# Mutating a nanobody against an anti-sigma factor antagonist

The target was an anti-sigma factor antagonist from Actinoplanes.

Target sequence: MTTAPQWSAHVTEEGDTNTVALTGELDLLVADELTQLLITRLDRPGTVRVIADLTAVTFLDSAALGSLIVAYRHAQETGERFTLANPTRPVRRILDISGVYDILTDAA

Starting nanobody, numbered sequentially: QVQLQESGGGLVQAGGSLRLSCAASGTISSFFLIGWYRQAPGKERELVAGIVLEILEKYADSVKSRFTISRDNAKNTVYLQMNSLKPEDTAVYYCAAIAGIEDDPDYWGQGTQVTVSS

Folding the sequences together gives this model.
Amino acid sequence: MTTAPQWSAHVTEEGDTNTVALTGELDLLVADELTQLLITRLDRPGTVRVIADLTAVTFLDSAALGSLIVAYRHAQETGERFTLANPTRPVRRILDISGVYDILTDAA
Amino acid sequence: QVQLQESGGGLVQAGGSLRLSCAASGTISSFFLIGWYRQAPGKERELVAGIVLEILEKYADSVKSRFTISRDNAKNTVYLQMNSLKPEDTAVYYCAAIAGIEDDPDYWGQGTQVTVSS
């Protein structure tokens, strides 16, 4: 049986900025792989900023939110910048409830 | 079932410091948030500081740079270090925890009074 992937990522590198366009449902099943992907982007030589583009993300649970927070924390520790962009309404609600929207989007 | 017990409150002069402790016990799993709320007379409870998903510390704007939240996993204890205290910080301080992604805490301590005199 073949099913569509639960999620996917497409990375675009422009200068010192890596944009990771995430698609699909981000939950416990993908959290470890998502963390590894984001950390790998942050650890690339010459990277100053990683942006997780959430335009196509339809679902986010606490485990996947944890992956985003781990990436943010890693960026803080290494002097880089990690931000989220374009959260959908359901994802924005999760970021608002958790109280991390401003921290993770540079809105403050 | 989780029980939260605060300690460390008291009376302190403005500019002084206090450290609050919150010991957690019971059937403990990862919390979405564990931290400190406060309620001043005539006001609603407000989040002061919390640890999101055991990773990210967050603070109310009114206490940033003056308060520090931390935890000791071995003791299952969360601390609030309060420096440069102001009379406006006078309140009952509650340890609280949110189990899942939701607005309000599922678990509350009994509270500990902090009074800051001028």
């Amino acid at each position: 049986m073949t099913t569509a992937p639960q999620w996917s990522a497409h990375v675009t590198e422009e200068g010192d900025t890596n944009t990771v366009a995430l698609t699909g449902e981000l939950d416990l099943l993908v959290a470890d792989e998502l963390t590894q992907l984001l950390i790998t982007r942050l650890d690339r030589p010459g990277t100053v900023r990683v942006i997780a583009d959430l335009t196509a993300v339809t679902f986010l649970d606490s485990a996947a939110l944890g992956s985003l927070i781990v990436a943010y924390r890693h960026a803080q520790e290494t002097g880089e910048r990690f931000t989220l962009a374009n959260p959908t309404r359901p994802v924005r609600r999760i970021l608002d409830i958790s109280g991390v929207y401003d921290i993770l989007t540079d809105a403050a | 079932q989780v029980q939260l017990q605060e300690s460390g409150g008291g009376l302190v002069q403005a500019g002084g410091s206090l450290r609050l402790s919150c010991a957690a016990s019971g059937t403990i799993s990862s919390f979405f948030l564990i931290g400190w709320y406060r309620q001043a007379p005539g006001k609603e409870r407000e989040l002061v500081a919390g640890i999101v998903l055991e990773i990210l510390e967050k603070y109310a704007d009114s206490v940033k740079s003056r308060f520090t939240i931390s935890r000791d996993n071995a003791k299952n204890t969360v601390y609030l270090q309060m420096n440069s205290l102001k009379p406006e910080d006078t309140a009952v301080y509650y340890c609280a925890a949110i189990a899942g992604i939701e607005d309000d805490p599922d678990y509350w301590g009994q509270g500990t009074q902090v009074t800051v005199s001028s």

All structures and binding effects here were predicted from computer-generated interfaces, and none was measured.

## The CDR2 and CDR3 loops

The first design combined I55L in CDR2 with I101L in CDR3 and ranked about level with the start. Binder position 55 traded contact with target R73 for G66 while keeping I69, and position 101 traded target I97 for D61 while keeping S62 and I94. Binder F32 reached target I97, but the salt bridge from binder E57 to target R73 disappeared, as did the hydrogen bond from binder K58 to the target S98 backbone. Gains and losses may have cancelled, and the start remained the running best.

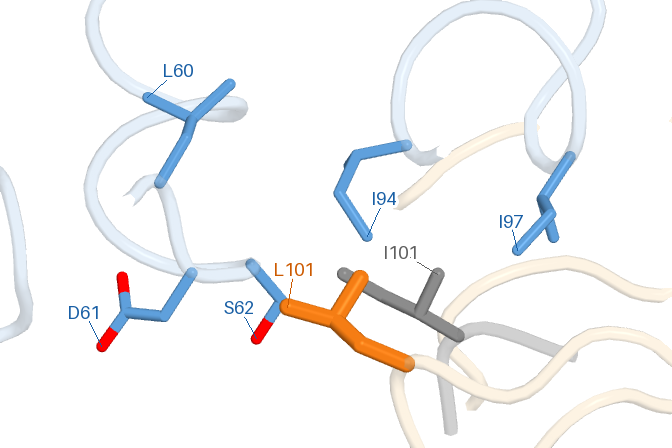
I101L beside target L60, D61, S62, I94 and I97, with the old side chain gray, the new one orange and target residues blue. Here and below, any dashes link polar atoms that lie close in one sampled model; only those that persist from model to model count as bonds in the text.

L56E in CDR2, together with E102L and D103M in CDR3, scored below the start and could not be placed reliably on the target. Binder L56 had rested in a hydrophobic patch formed by target I69, Y72, V100 and I103, whereas the two CDR3 residues had only grazed target I97. Putting a charge into that patch was the likeliest cost, although the mutations were not separated.

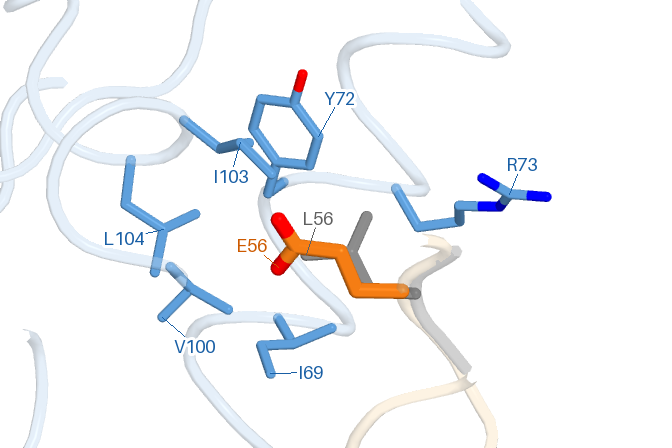
L56E, laid onto the earlier design's pose, near target I69, Y72, V100 and I103.

L53Y, alone in CDR2, was predicted to diminish binding. The leucine had lain against S62 and L65 on a target helix, and the tyrosine variant had no dependable pose. A larger, rigid ring may not have fitted so close to the helix.

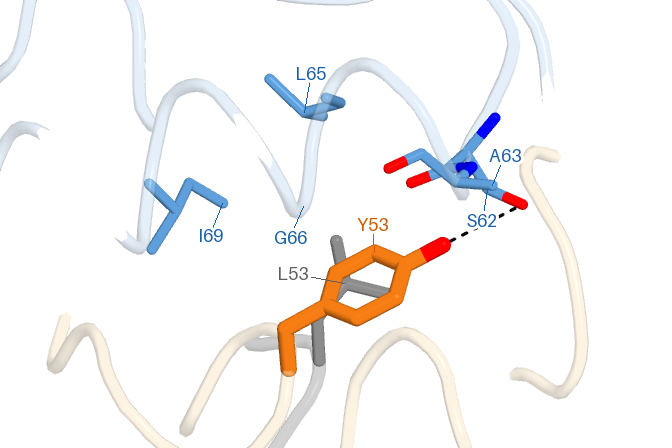
L53Y beside target S62, L65, G66 and I69.

With E102N in CDR3, the ranking hardly moved. The glutamate had made only glancing contact with target I97, so there was probably little to lose. The variant's placement was uncertain, however, and the start was kept.

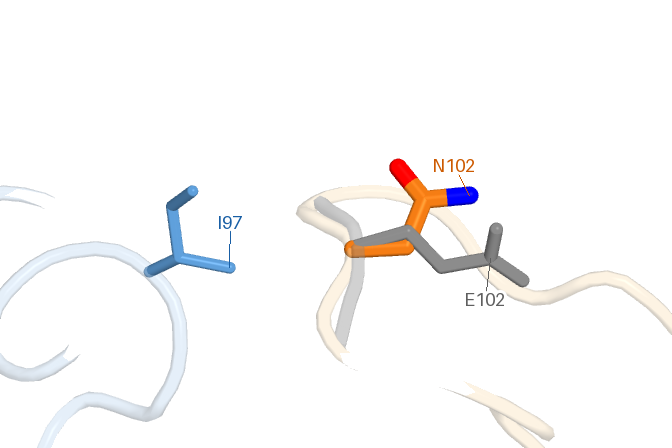
E102N near target I97.

## CDR1 and the surface around target V100

Pairing F32H in CDR1 with L56I in CDR2 gave a design expected to be a weaker binder than the start, with no trustworthy pose. Binder F32 had covered target L65 and S98. Histidine made that position more polar, while isoleucine moved the branch of residue 56 closer to the backbone, possibly spoiling its fit in the hydrophobic patch. Either could have been responsible.

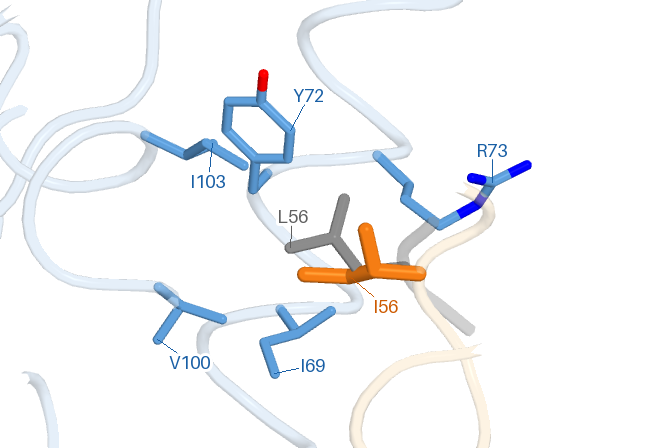
L56I among target I69, Y72, R73, V100 and I103.

F32D in CDR1 and K58V in CDR2 together ranked better than the start and became the running best. Binder D32 gave up the ring's contacts and just brushed target S62. Binder V58 lost the lysine's hydrogen bond to the target S98 backbone and sat lightly against target S98, G99, V100 and I103. The salt bridge from binder E57 went too, and binder E102 moved against the like-charged target D61. A small nonpolar residue may have suited the surface near target V100, but these contacts did not readily explain the gain, and neither mutation could be credited alone.

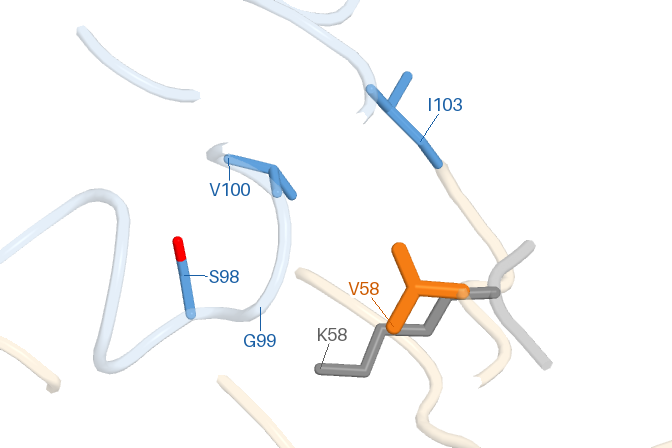
K58V beside target S98, G99, V100 and I103.

The modelled interface deteriorated sharply when L56I in CDR2 was combined with I101V and E102T in CDR3, and no reliable pose emerged. In the running best, binder L56 had touched target I69, Y72 and I103, binder I101 had met target S62, I94 and I97, and binder E102 had adjoined target D61. Reshaping one hydrophobic contact while shortening another plausibly outweighed any relief of charge repulsion. L56I had now appeared in two losing designs, though never by itself.

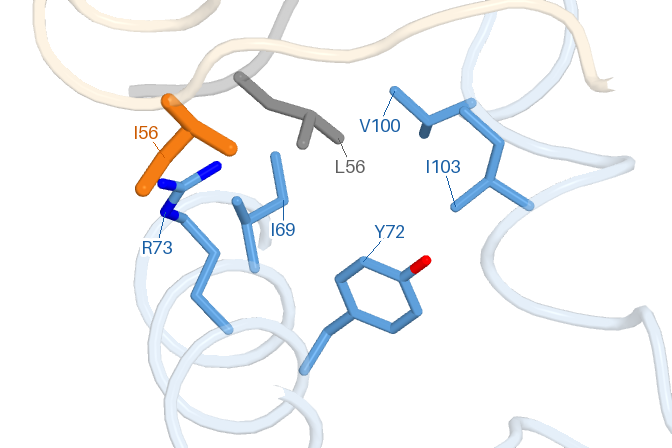
L56I beside target I69, Y72, R73, V100 and I103.

V58Y in CDR2 with E102S in CDR3 scored far below the running best and left the binding position unresolved. Tyrosine may have been too bulky where valine had skimmed target S98, G99, V100 and I103. Serine removed the like-charge pairing with target D61, but probably also the glutamate's close contact there, so the cause stayed open.

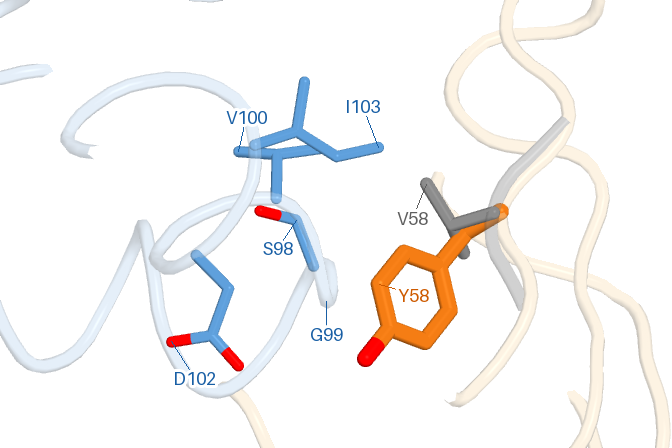
V58Y, laid onto the earlier design's pose, near target S98, G99, V100, D102 and I103.

## CDR2 along the target's I69 helix, and binder position 101

Two CDR2 mutations, V52L and L56A, were predicted to diminish binding greatly, and the design could not be docked with confidence. Binder V52 had nestled against target S98 and V100, where leucine would need more room. Alanine at 56 removed most of the side chain that had reached target I69, Y72 and I103. Crowding, an unfilled hollow or both could have accounted for the drop.

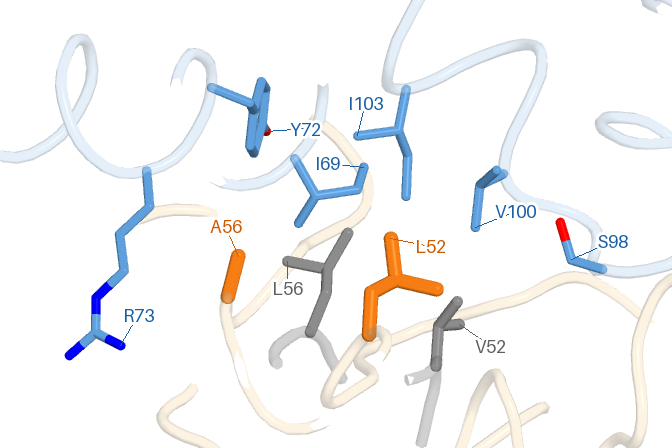
V52L and L56A among target I69, Y72, R73, S98, V100 and I103.

On its own, I55Y in CDR2 ranked far worse than the running best. The isoleucine had leaned on target I69, with a backbone hydrogen bond to target R73, while the tyrosine design had no convincing pose. As at position 53, the helix face seemed to accommodate an aliphatic side chain better than a large aromatic one.

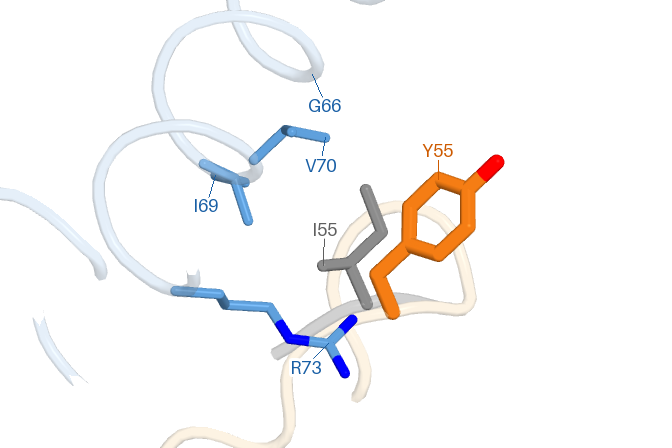
I55Y beside target G66, I69, V70 and R73.

The modelled interface improved with E57D in CDR2 and I101L in CDR3, and both were carried forward. Neither acid at binder position 57 held a persistent target contact. Binder L101 kept target I94 and exchanged S62 and I97 for S98, while binder V58 settled more firmly on target G99. Better seating against this part of the target was a plausible cause, though an indirect effect of E57D could not be excluded.

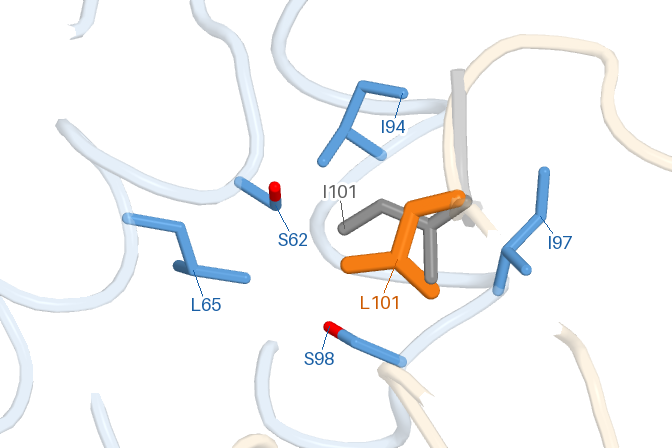
I101L beside target S62, L65, I94, I97 and S98.

I55L, now made alone, was expected to give a stronger binder and became the running best. The CDR2 leucine retained target I69 and the backbone hydrogen bond to R73, and added G66 and V70, although binder V58 lost touch with target I103. Glycine leaves a shallow hollow on a helix, which leucine's more distant branch may have filled. I55L and I101L had made no net difference in the starting design, so their value apparently depended on the surrounding residues.

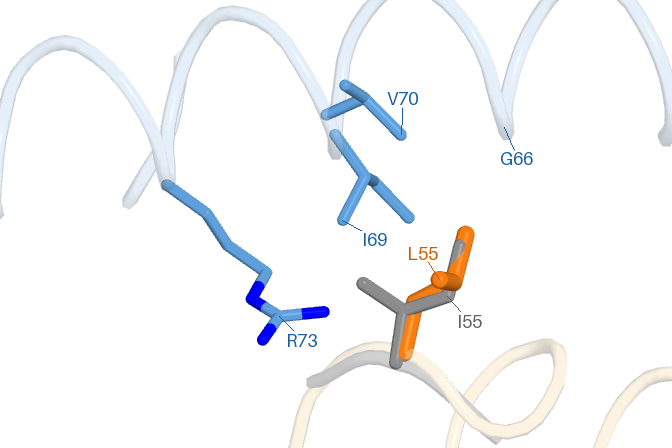
I55L against target G66, I69, V70 and R73.

## Polar and nonpolar side chains across the three loops

D32N in CDR1 scored far below the running best. By this stage binder D32 formed a hydrogen bond with target S62. Asparagine kept that bond and added one to target S98, while binder L101 lost its contact with S98. The two binder residues may have competed for that serine, or the charged aspartate may have been a better partner for S62, but the contacts did not explain so large a fall. An extra hydrogen bond was no guarantee of a better prediction.

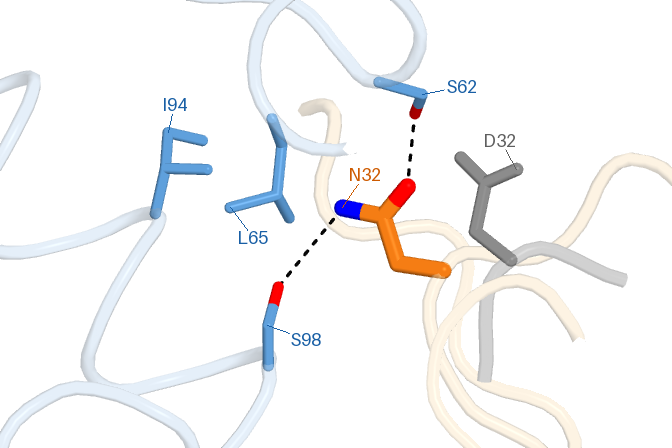
D32N near target S62, L65, I94 and S98.

L55S in CDR2 plus I98D in CDR3 was expected to be a much weaker binder. Serine preserved the backbone hydrogen bond to target R73 but lost the contacts with G66, I69 and V70. Binder position 98 only grazed target I97 before and after. A new salt bridge from binder D103 to target R93 did not compensate, and the lost hydrophobic cover on the helix was the most likely cause.

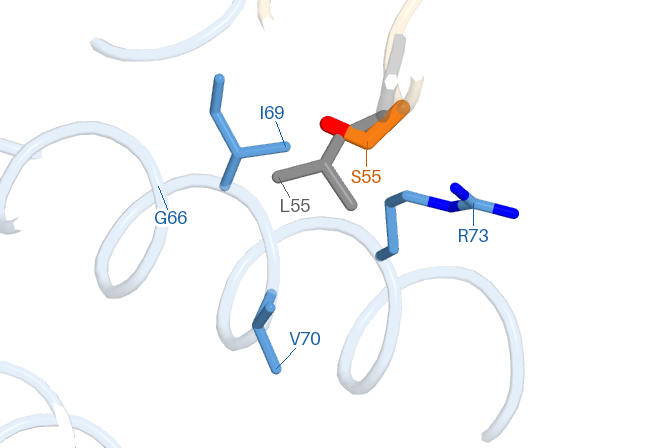
L55S beside target G66, I69, V70 and R73.

E102L in CDR3 ranked about the same as the running best and was not kept. It replaced the like-charge contact with target D61 by nonpolar contacts with target F59 and I94. That exchange looked chemically favorable, and the contacts did not reveal why it brought no gain.

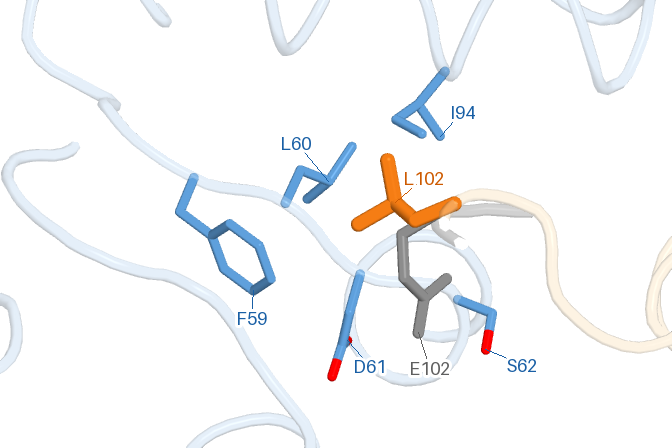
E102L near target F59, D61 and I94.

Three CDR3 mutations, G100D, E102L and D106H, were together predicted to boost binding and were adopted. Binder L102 lay against target F59, D61 and I94 without the glutamate's repulsion. Binder D100 lightly touched target S62, where glycine had made no lasting contact, and position 106 had no stable contact before or after. Binder V58 regained target I103. Since E102L alone had changed little, the gain seemed to need at least one of its companions, perhaps through a change in loop shape.

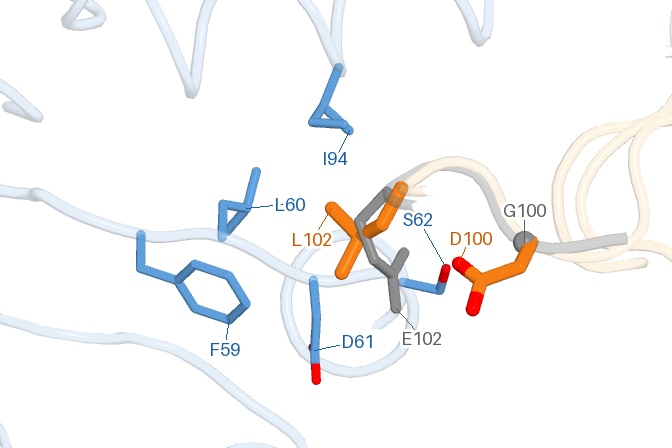
E102L and G100D near target F59, L60, D61, S62 and I94.

## What the predictions favor on this target

That last design was the overall best. It carried F32D, I55L, E57D, K58V, G100D, I101L, E102L and D106H, ranked far better than the start, and had a confidently predicted interface.

Final sequence: QVQLQESGGGLVQAGGSLRLSCAASGTISSFDLIGWYRQAPGKERELVAGIVLELLDVYADSVKSRFTISRDNAKNTVYLQMNSLKPEDTAVYYCAAIADLLDDPHYWGQGTQVTVSS

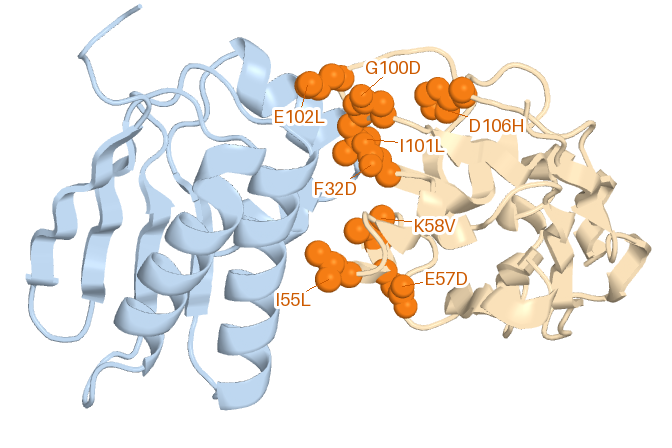
The whole final complex, with the target pale blue, the binder pale orange and side chains that differ from the start as orange spheres.

The predictions favored a largely aliphatic CDR2. Binder L53 met target S62 and L65, binder L55 covered target G66, I69 and V70, and binder L56 lay against target I69 and Y72. Compact valines completed the surface, with binder V52 on target I69, S98 and V100, and binder V58 on target G99, V100 and I103. Leucine over isoleucine at 55 was the one gain traced to a single mutation.

Outside CDR2, the best design used aspartate at binder position 32 to hydrogen-bond with target S62, leucine at 101 against target S98, and leucine at 102 against target F59, D61 and I94. Both CDR3 leucines improved the ranking only alongside other mutations. Framework D61 of the binder remained near the like-charged target D102, a possible liability that was never tested.

The clearest things to avoid were tyrosine at binder positions 53 and 55 and asparagine at 32. Designs that replaced L56, put serine at 55 or enlarged V52 or V58 also fared worse, though always with other mutations present. Overall, the predictions favored closely fitted, moderately sized hydrophobic side chains over added salt bridges or hydrogen bonds.